The target was a MarR family transcriptional regulator from Halorubrum.

Target sequence: MDRINKTDFKILEALADGERNIAANIALEIDANRGYINNRFSYLLSRDLVQRVGPKERSGLYQITEKGEVAVEHKQKYINDTVDNFESFVEDRLSEQTDSG

Starting nanobody, numbered sequentially along the chain: DVQLVESGGGLVQAGGSLRLSCAASGFTFSDYNMYWGRQAPGKGREWVSGIIADGDIAAYASSVKGRFTISRDNAKNTLYLQMNNLKPEDTALYYCVKDPFPADDDSTDDSAEFYWGQGTQVTVSS

A model of the two together, with the target as the first chain:
Amino acid sequence: MDRINKTDFKILEALADGERNIAANIALEIDANRGYINNRFSYLLSRDLVQRVGPKERSGLYQITEKGEVAVEHKQKYINDTVDNFESFVEDRLSEQTDSG
Amino acid sequence: DVQLVESGGGLVQAGGSLRLSCAASGFTFSDYNMYWGRQAPGKGREWVSGIIADGDIAAYASSVKGRFTISRDNAKNTLYLQMNNLKPEDTALYYCVKDPFPADDDSTDDSAEFYWGQGTQVTVSS
């Protein structure tokens, strides 16, 4: 079963300012393999942690989602292994944010 | 036969400006996102900036944002980096960098690597 990993957090943190960015900029920034970064973006898309943006769908431009922002906010719980299912925790916290907002 | 030839480096005083150029050949330049990287003495390679294939959108490392501007001229197969308000910490070998994949390609081939040119030296004196 795929889980969010350290590379995924580096990607999300690189997008945490909410600005659009190119996937390959992030690969270069975090010194990661170019094809591996596309693999991780595919995973992050499937979990709704990032979204495609830009003038063309396939421009290689991405933004963090609200779910991705919640995941970054609670990174320490992942690192400290203090929750059983981190993604479920993130989804619960996201529901609390959208309900309160 | 991909070739990236950087030029425009040199010695400049702090506060000064330089414009780097990268002449690209051996591929369809307008199909690829392009980047600048650099390597300071005794440090690893660092991403500086990137620009999408049609030139509309660029991103920058926080250390250079507001001072550096990436641009491209697809008719001339040339990538540029305008560097203003240069600081001693900008001293580095600057590389033009090509994505291994075209801009509209989401390949996961992990054997493909970024292509780095030979670089052009920028030295900023105080």

All structures and binding effects described here were computed, and experiments would be needed to confirm them.

## Mutant 1: Phe114→Gln

Phe114→Gln, in CDR3, was predicted to bind far worse than the starting baseline. The phenylalanine had packed against target Ala24, Ala27, Leu28 and Arg34, whereas the mutant could not be placed reliably on the target. A flexible, polar amide was probably a poor substitute for a ring on this largely nonpolar patch.

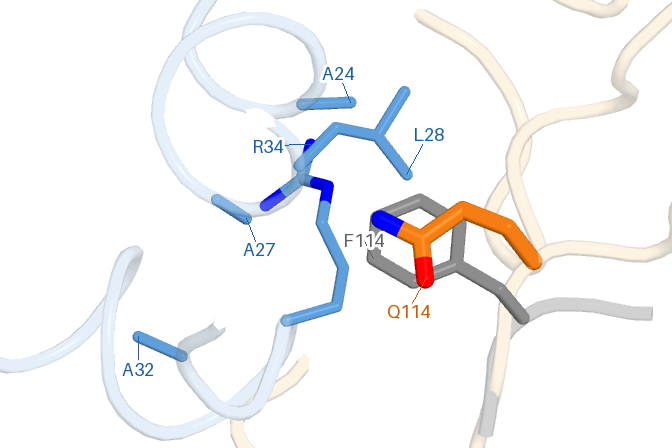
Phe114→Gln, with the old side chain in gray, the new one in orange, and target Ala24, Ala27, Leu28, Ala32 and Arg34 in blue. Only one of the repeated predictions is pictured each time, with dashes for its possible hydrogen bonds; the text follows the consensus of the predictions, so the two can differ.

## Mutant 2: Ile52→Pro

The CDR2 replacement Ile52→Pro came out behind in the prediction. Isoleucine had made hydrophobic contact with target Ile22 and Leu61, and with proline the binding arrangement became uncertain. Proline has less reach and restricts the backbone, either of which could have disturbed this packing.

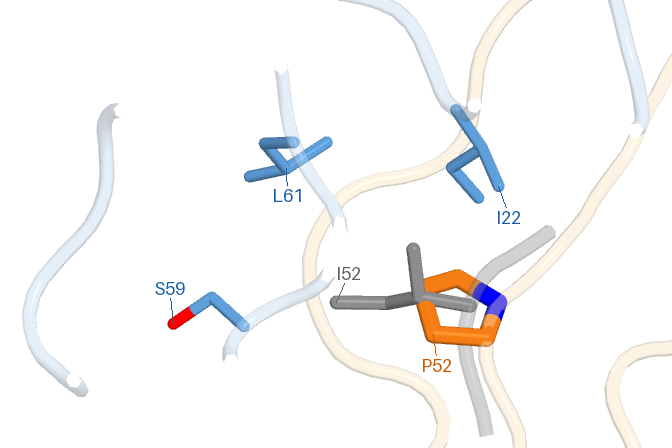
Ile52→Pro beside target Ile22, Ser59 and Leu61.

## Mutant 3: Thr108→Tyr

Thr108→Tyr, in CDR3, was inferior by the score. Threonine had rested on target Asn38 and Asn39, while tyrosine kept only Asn39. Binder Ile52 also picked up a contact with target Ser59. The large ring may have been hard to accommodate against this polar helix surface.

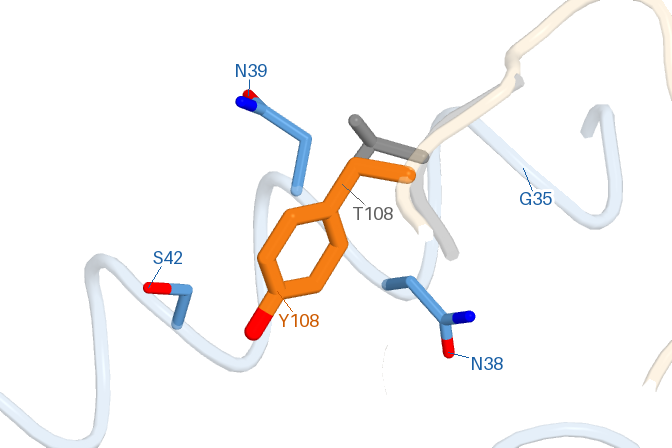
Thr108→Tyr near target Gly35, Asn38, Asn39 and Ser42.

## Mutant 4: Ile57→Lys

With Ile57→Lys in CDR2, the nanobody was predicted to bind worse. The isoleucine had lain against target Arg20, Pro55 and Leu61, and the mutant yielded no dependable model of the complex. Lysine plausibly gave poorer nonpolar packing while bringing a positive charge close to Arg20.

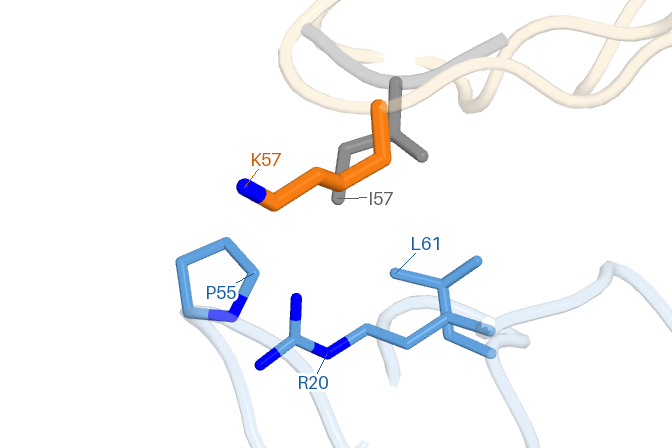
Ile57→Lys with target Arg20, Pro55 and Leu61.

## Mutant 5: Ala112→Gly

Ala112→Gly, in CDR3, fell behind the baseline in the prediction. Alanine had only grazed target Asn33 and Arg34, and glycine was similarly marginal, brushing these and Gly35. The contacts did not explain the decline, although glycine may have made the loop more flexible.

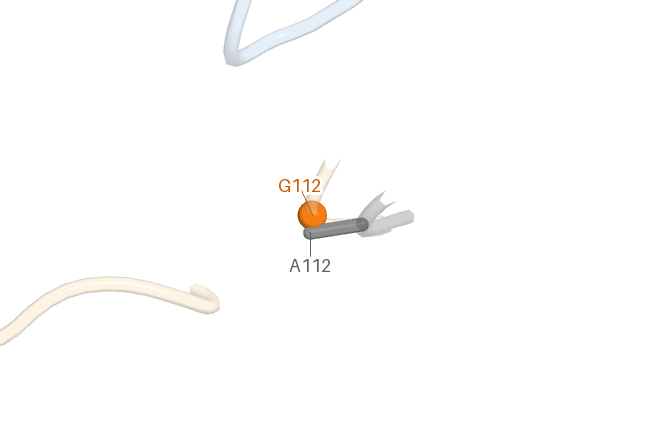
Ala112→Gly, with no target residue close enough to be drawn.

## Mutant 6: Asp99→Phe

By the score, the CDR3 replacement Asp99→Phe was far inferior. Aspartate had packed against target Arg34 and formed a salt bridge with it, and the mutant had no well-defined position on the target. Loss of the charge pairing was a likely cause, though the bulk of the ring could also have contributed.

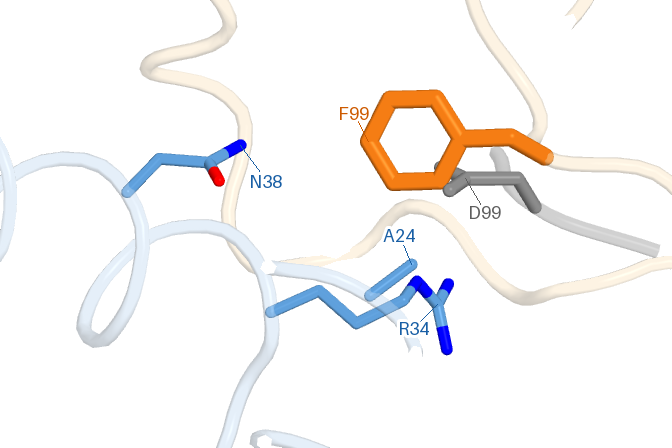
Asp99→Phe near target Ala24, Arg34 and Asn38.

## Mutant 7: Asp104→Glu

Asp104→Glu, in CDR3, left predicted binding essentially unchanged and was not retained. The backbone hydrogen bond from this position to target Arg58 survived, while packing against that arginine was lost. Keeping the backbone interaction and the negative charge appeared to be enough.

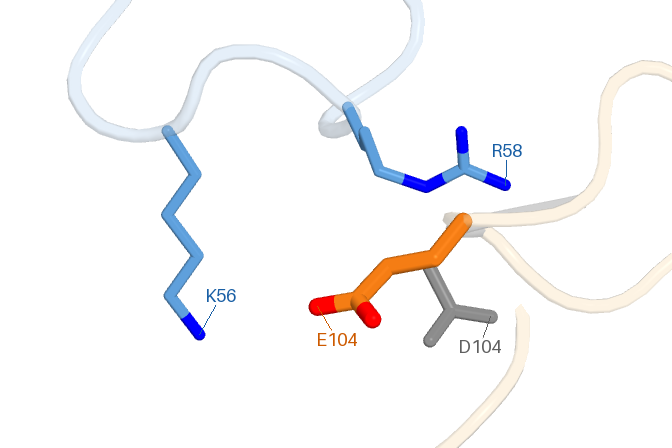
Asp104→Glu alongside target Lys56 and Arg58.

## Mutant 8: Ala112→Val

Ala112→Val came out about level with the baseline in the prediction, so alanine stayed. Valine made only glancing contact with target Asn33, where alanine had skimmed both Asn33 and Arg34. Together with the glycine result, this suggested that a small side chain helped the loop, but that extra bulk found little to pack against.

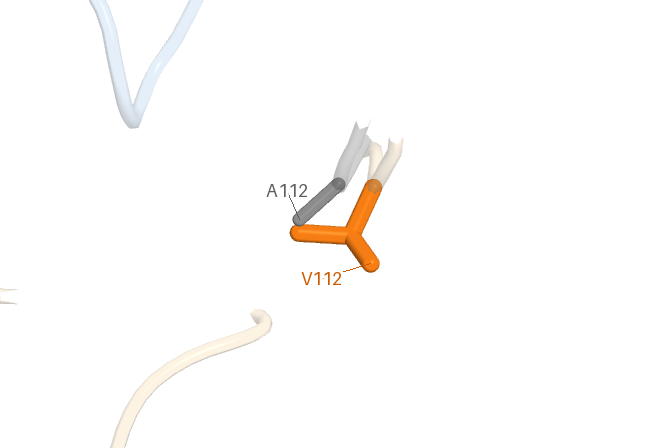
Ala112→Val, with no target residue near enough to appear.

## Mutant 9: Asp110→Pro

Asp110→Pro, in CDR3, was predicted to bind better and became the baseline. Both residues made a backbone hydrogen bond to target Asn33, so the contacts did not account for the gain. Proline, whose carbonyl can still accept such a bond, may have stiffened the loop in a shape suited to the target.

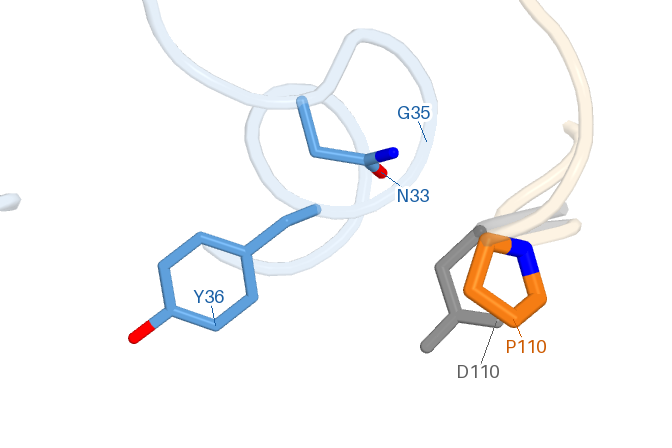
Asp110→Pro near target Asn33, Gly35 and Tyr36.

## Mutant 10: Ile57→Tyr

Ile57→Tyr came out ahead in the prediction and was carried forward with Pro110. Tyrosine preserved the packing that isoleucine made on target Arg20 and Leu61 in this baseline, and added a hydrogen bond to the Arg20 backbone. Binder Asp104 also regained its backbone hydrogen bond to target Arg58. Unlike lysine, tyrosine offered a broad, uncharged surface, which probably suited the leucine and the long arginine side chain.

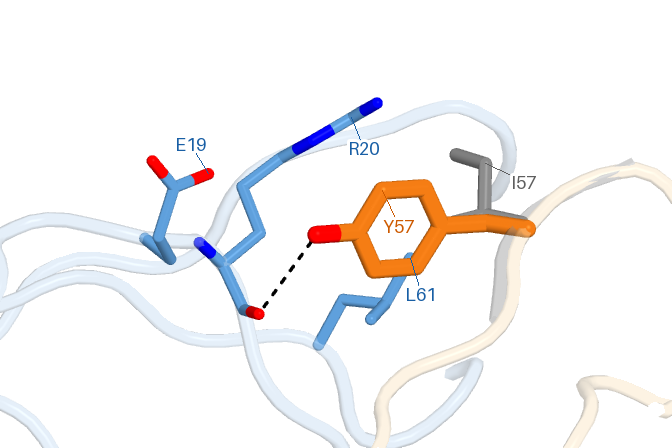
Ile57→Tyr beside target Glu19, Arg20 and Leu61.

## Mutant 11: Asp109→Tyr

The CDR3 replacement Asp109→Tyr was inferior to the baseline by the score. Old and new residues alike lay at the fringe of the interface, scarcely reaching target Asn33 and Gly35. The ring gained no packing, and the contacts gave no clear reason for the drop.

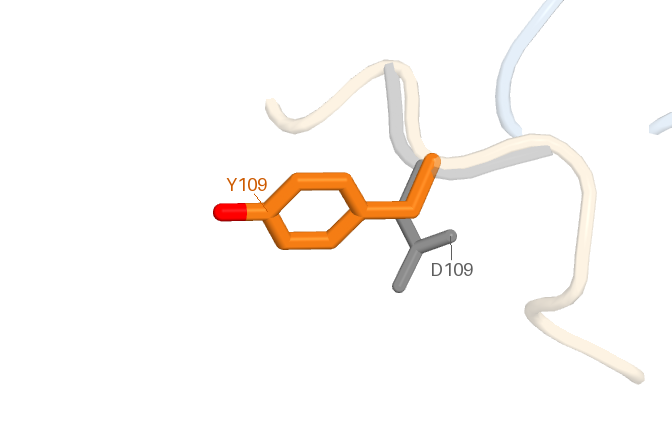
Asp109→Tyr, with no target residue close enough to be shown.

## Mutant 12: Thr108→Tyr

Introduced into the baseline carrying Tyr57 and Pro110, Thr108→Tyr was predicted to bind far worse. Tyrosine packed on target Gly35 and Asn39, in place of threonine's contacts with Asn38 and Asn39. Its poor showing in both backgrounds suggested that the site had little room for an aromatic ring.

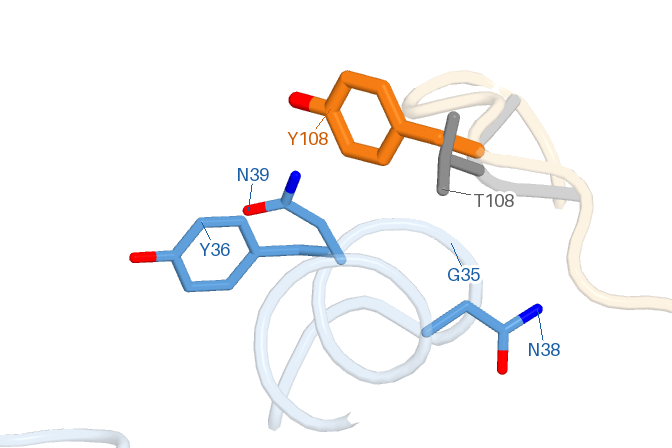
Thr108→Tyr with target Gly35, Tyr36, Asn38 and Asn39.

## Mutant 13: Tyr35→Ile

Tyr35→Ile, in CDR1, was superior by the score and joined Tyr57 and Pro110 in the baseline. Tyrosine had spanned target Ile22, Ala24, Asn25 and Leu28, whereas isoleucine touched only Ala24 and Leu28.

The surrounding contacts shifted as well. Binder Asn33 gained packing on target Ile22, binder Ala59 met target Asn21, and framework Trp47 switched its hydrogen bond from target Asn25 to Glu29. Binder Ile52 lost contact with target Leu61, and Tyr57 lost its hydrogen bond to the target's Arg20 backbone. The compact hydrophobic side chain may have let this face of the nanobody settle more favorably against the helix.

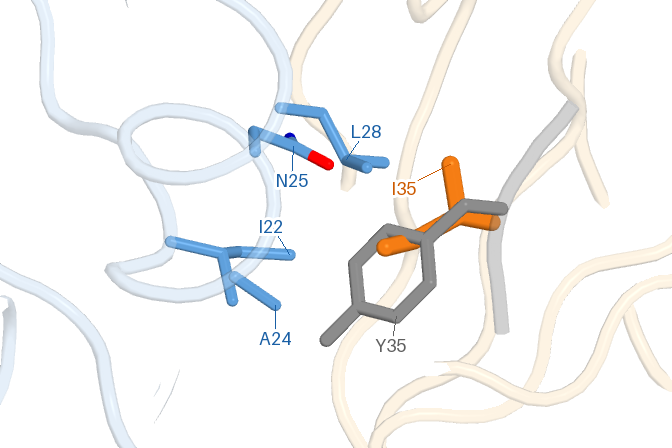
Tyr35→Ile against target Ile22, Ala24, Asn25 and Leu28.

## Mutant 14: Ile35→Phe

Ile35→Phe came out far behind in the prediction. Like the original tyrosine, phenylalanine reached target Ile22 and Asn25 as well as Ala24 and Leu28. The hydrogen bond of binder Trp47 returned from target Glu29 to Asn25, and that of Tyr57 to the target's Arg20 backbone reappeared. Binder Asn33 lost a hydrogen bond to the backbone of target Ser59, and Ile52 lost its packing on target Pro55. A ring at position 35 thus seemed to impose a less favorable fit, despite touching more of the target.

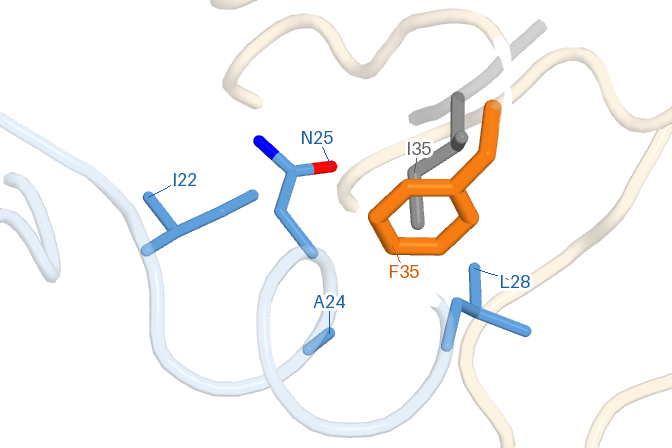
Ile35→Phe with target Ile22, Ala24, Asn25 and Leu28.

## Mutant 15: Ile35→Arg

Ile35→Arg was predicted to bind worse than the baseline. Arginine kept the packing on target Leu28 and formed a hydrogen bond to Asn25, but gave up Ala24. Elsewhere, binder Asp99 gained packing on target Arg34. These additions apparently did not offset the cost of placing a long, charged side chain on a small nonpolar patch.

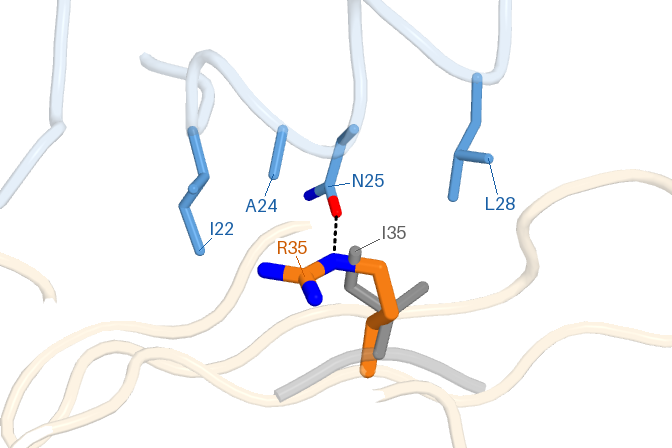
Ile35→Arg near target Ile22, Ala24, Asn25 and Leu28.

## Mutant 16: Thr108→Ser

Thr108→Ser was roughly equal to the baseline by the score, and threonine was kept. Serine packed on target Gly35 and Asn39 instead of Asn38 and Asn39. Tyrosine had made the same exchange and fared far worse, which pointed to side-chain size, more than the lost Asn38 contact, as the likely difficulty with the ring.

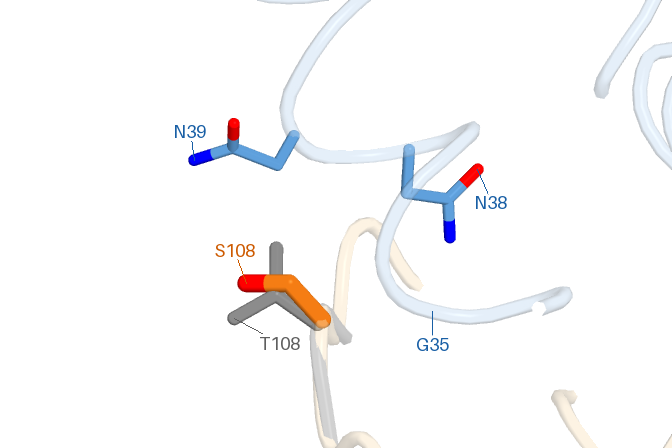
Thr108→Ser beside target Gly35, Asn38 and Asn39.

## Final design and interface preferences

The best design combined Tyr35→Ile + Ile57→Tyr + Asp110→Pro. It was predicted to bind far better than the starting nanobody, and its interface was modelled with confidence.

Final sequence: DVQLVESGGGLVQAGGSLRLSCAASGFTFSDYNMIWGRQAPGKGREWVSGIIADGDYAAYASSVKGRFTISRDNAKNTLYLQMNNLKPEDTALYYCVKDPFPADDDSTDPSAEFYWGQGTQVTVSS

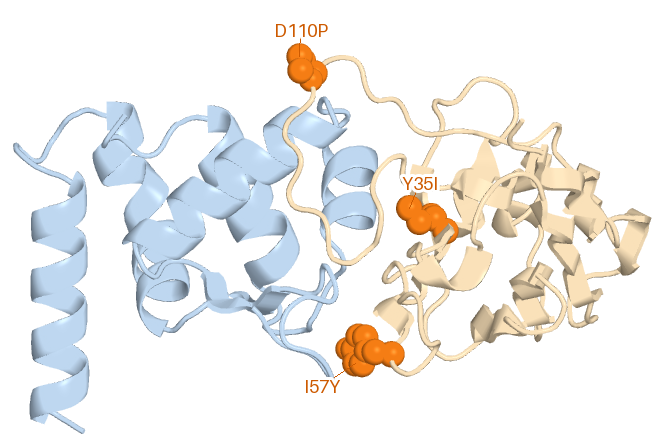
The final complex, with the target in pale blue, the binder in pale orange, and the side chains of Ile35, Tyr57 and Pro110 as orange spheres.

The predictions favored hydrophobic cover for the target helix bearing Ala24, Ala27 and Leu28, with an aromatic ring at binder position 114 and a compact, branched side chain at 35. Framework Trp47, which was not varied, also packed on this helix. In CDR2, they favored isoleucine at 52 against target Ile22, and tyrosine at 57 against target Arg20 and Leu61. The tyrosine's hydrogen bond was absent from the final model, leaving packing as its lasting role.

In CDR3, the predictions favored an acidic residue at 99 to pair with target Arg34, a small polar residue at 108 beside target Asn39, and proline at 110. Aspartate or glutamate served at 104, and alanine or valine at 112. Other binder contacts were present at both the start and the end but went untested: Pro100 and Phe101 on target Arg34, the Asp106 salt bridges with target Arg52 and Arg58, and the Ser107 backbone hydrogen bond to target Asn38.

The predictions argued against aromatic rings at binder positions 35, 99, 108 and 109, positive charge at 35 and 57, proline at 52, glycine at 112 and glutamine at 114. Overall, they favored side chains matched in size and charge to each patch of the target over those that simply touched more of it.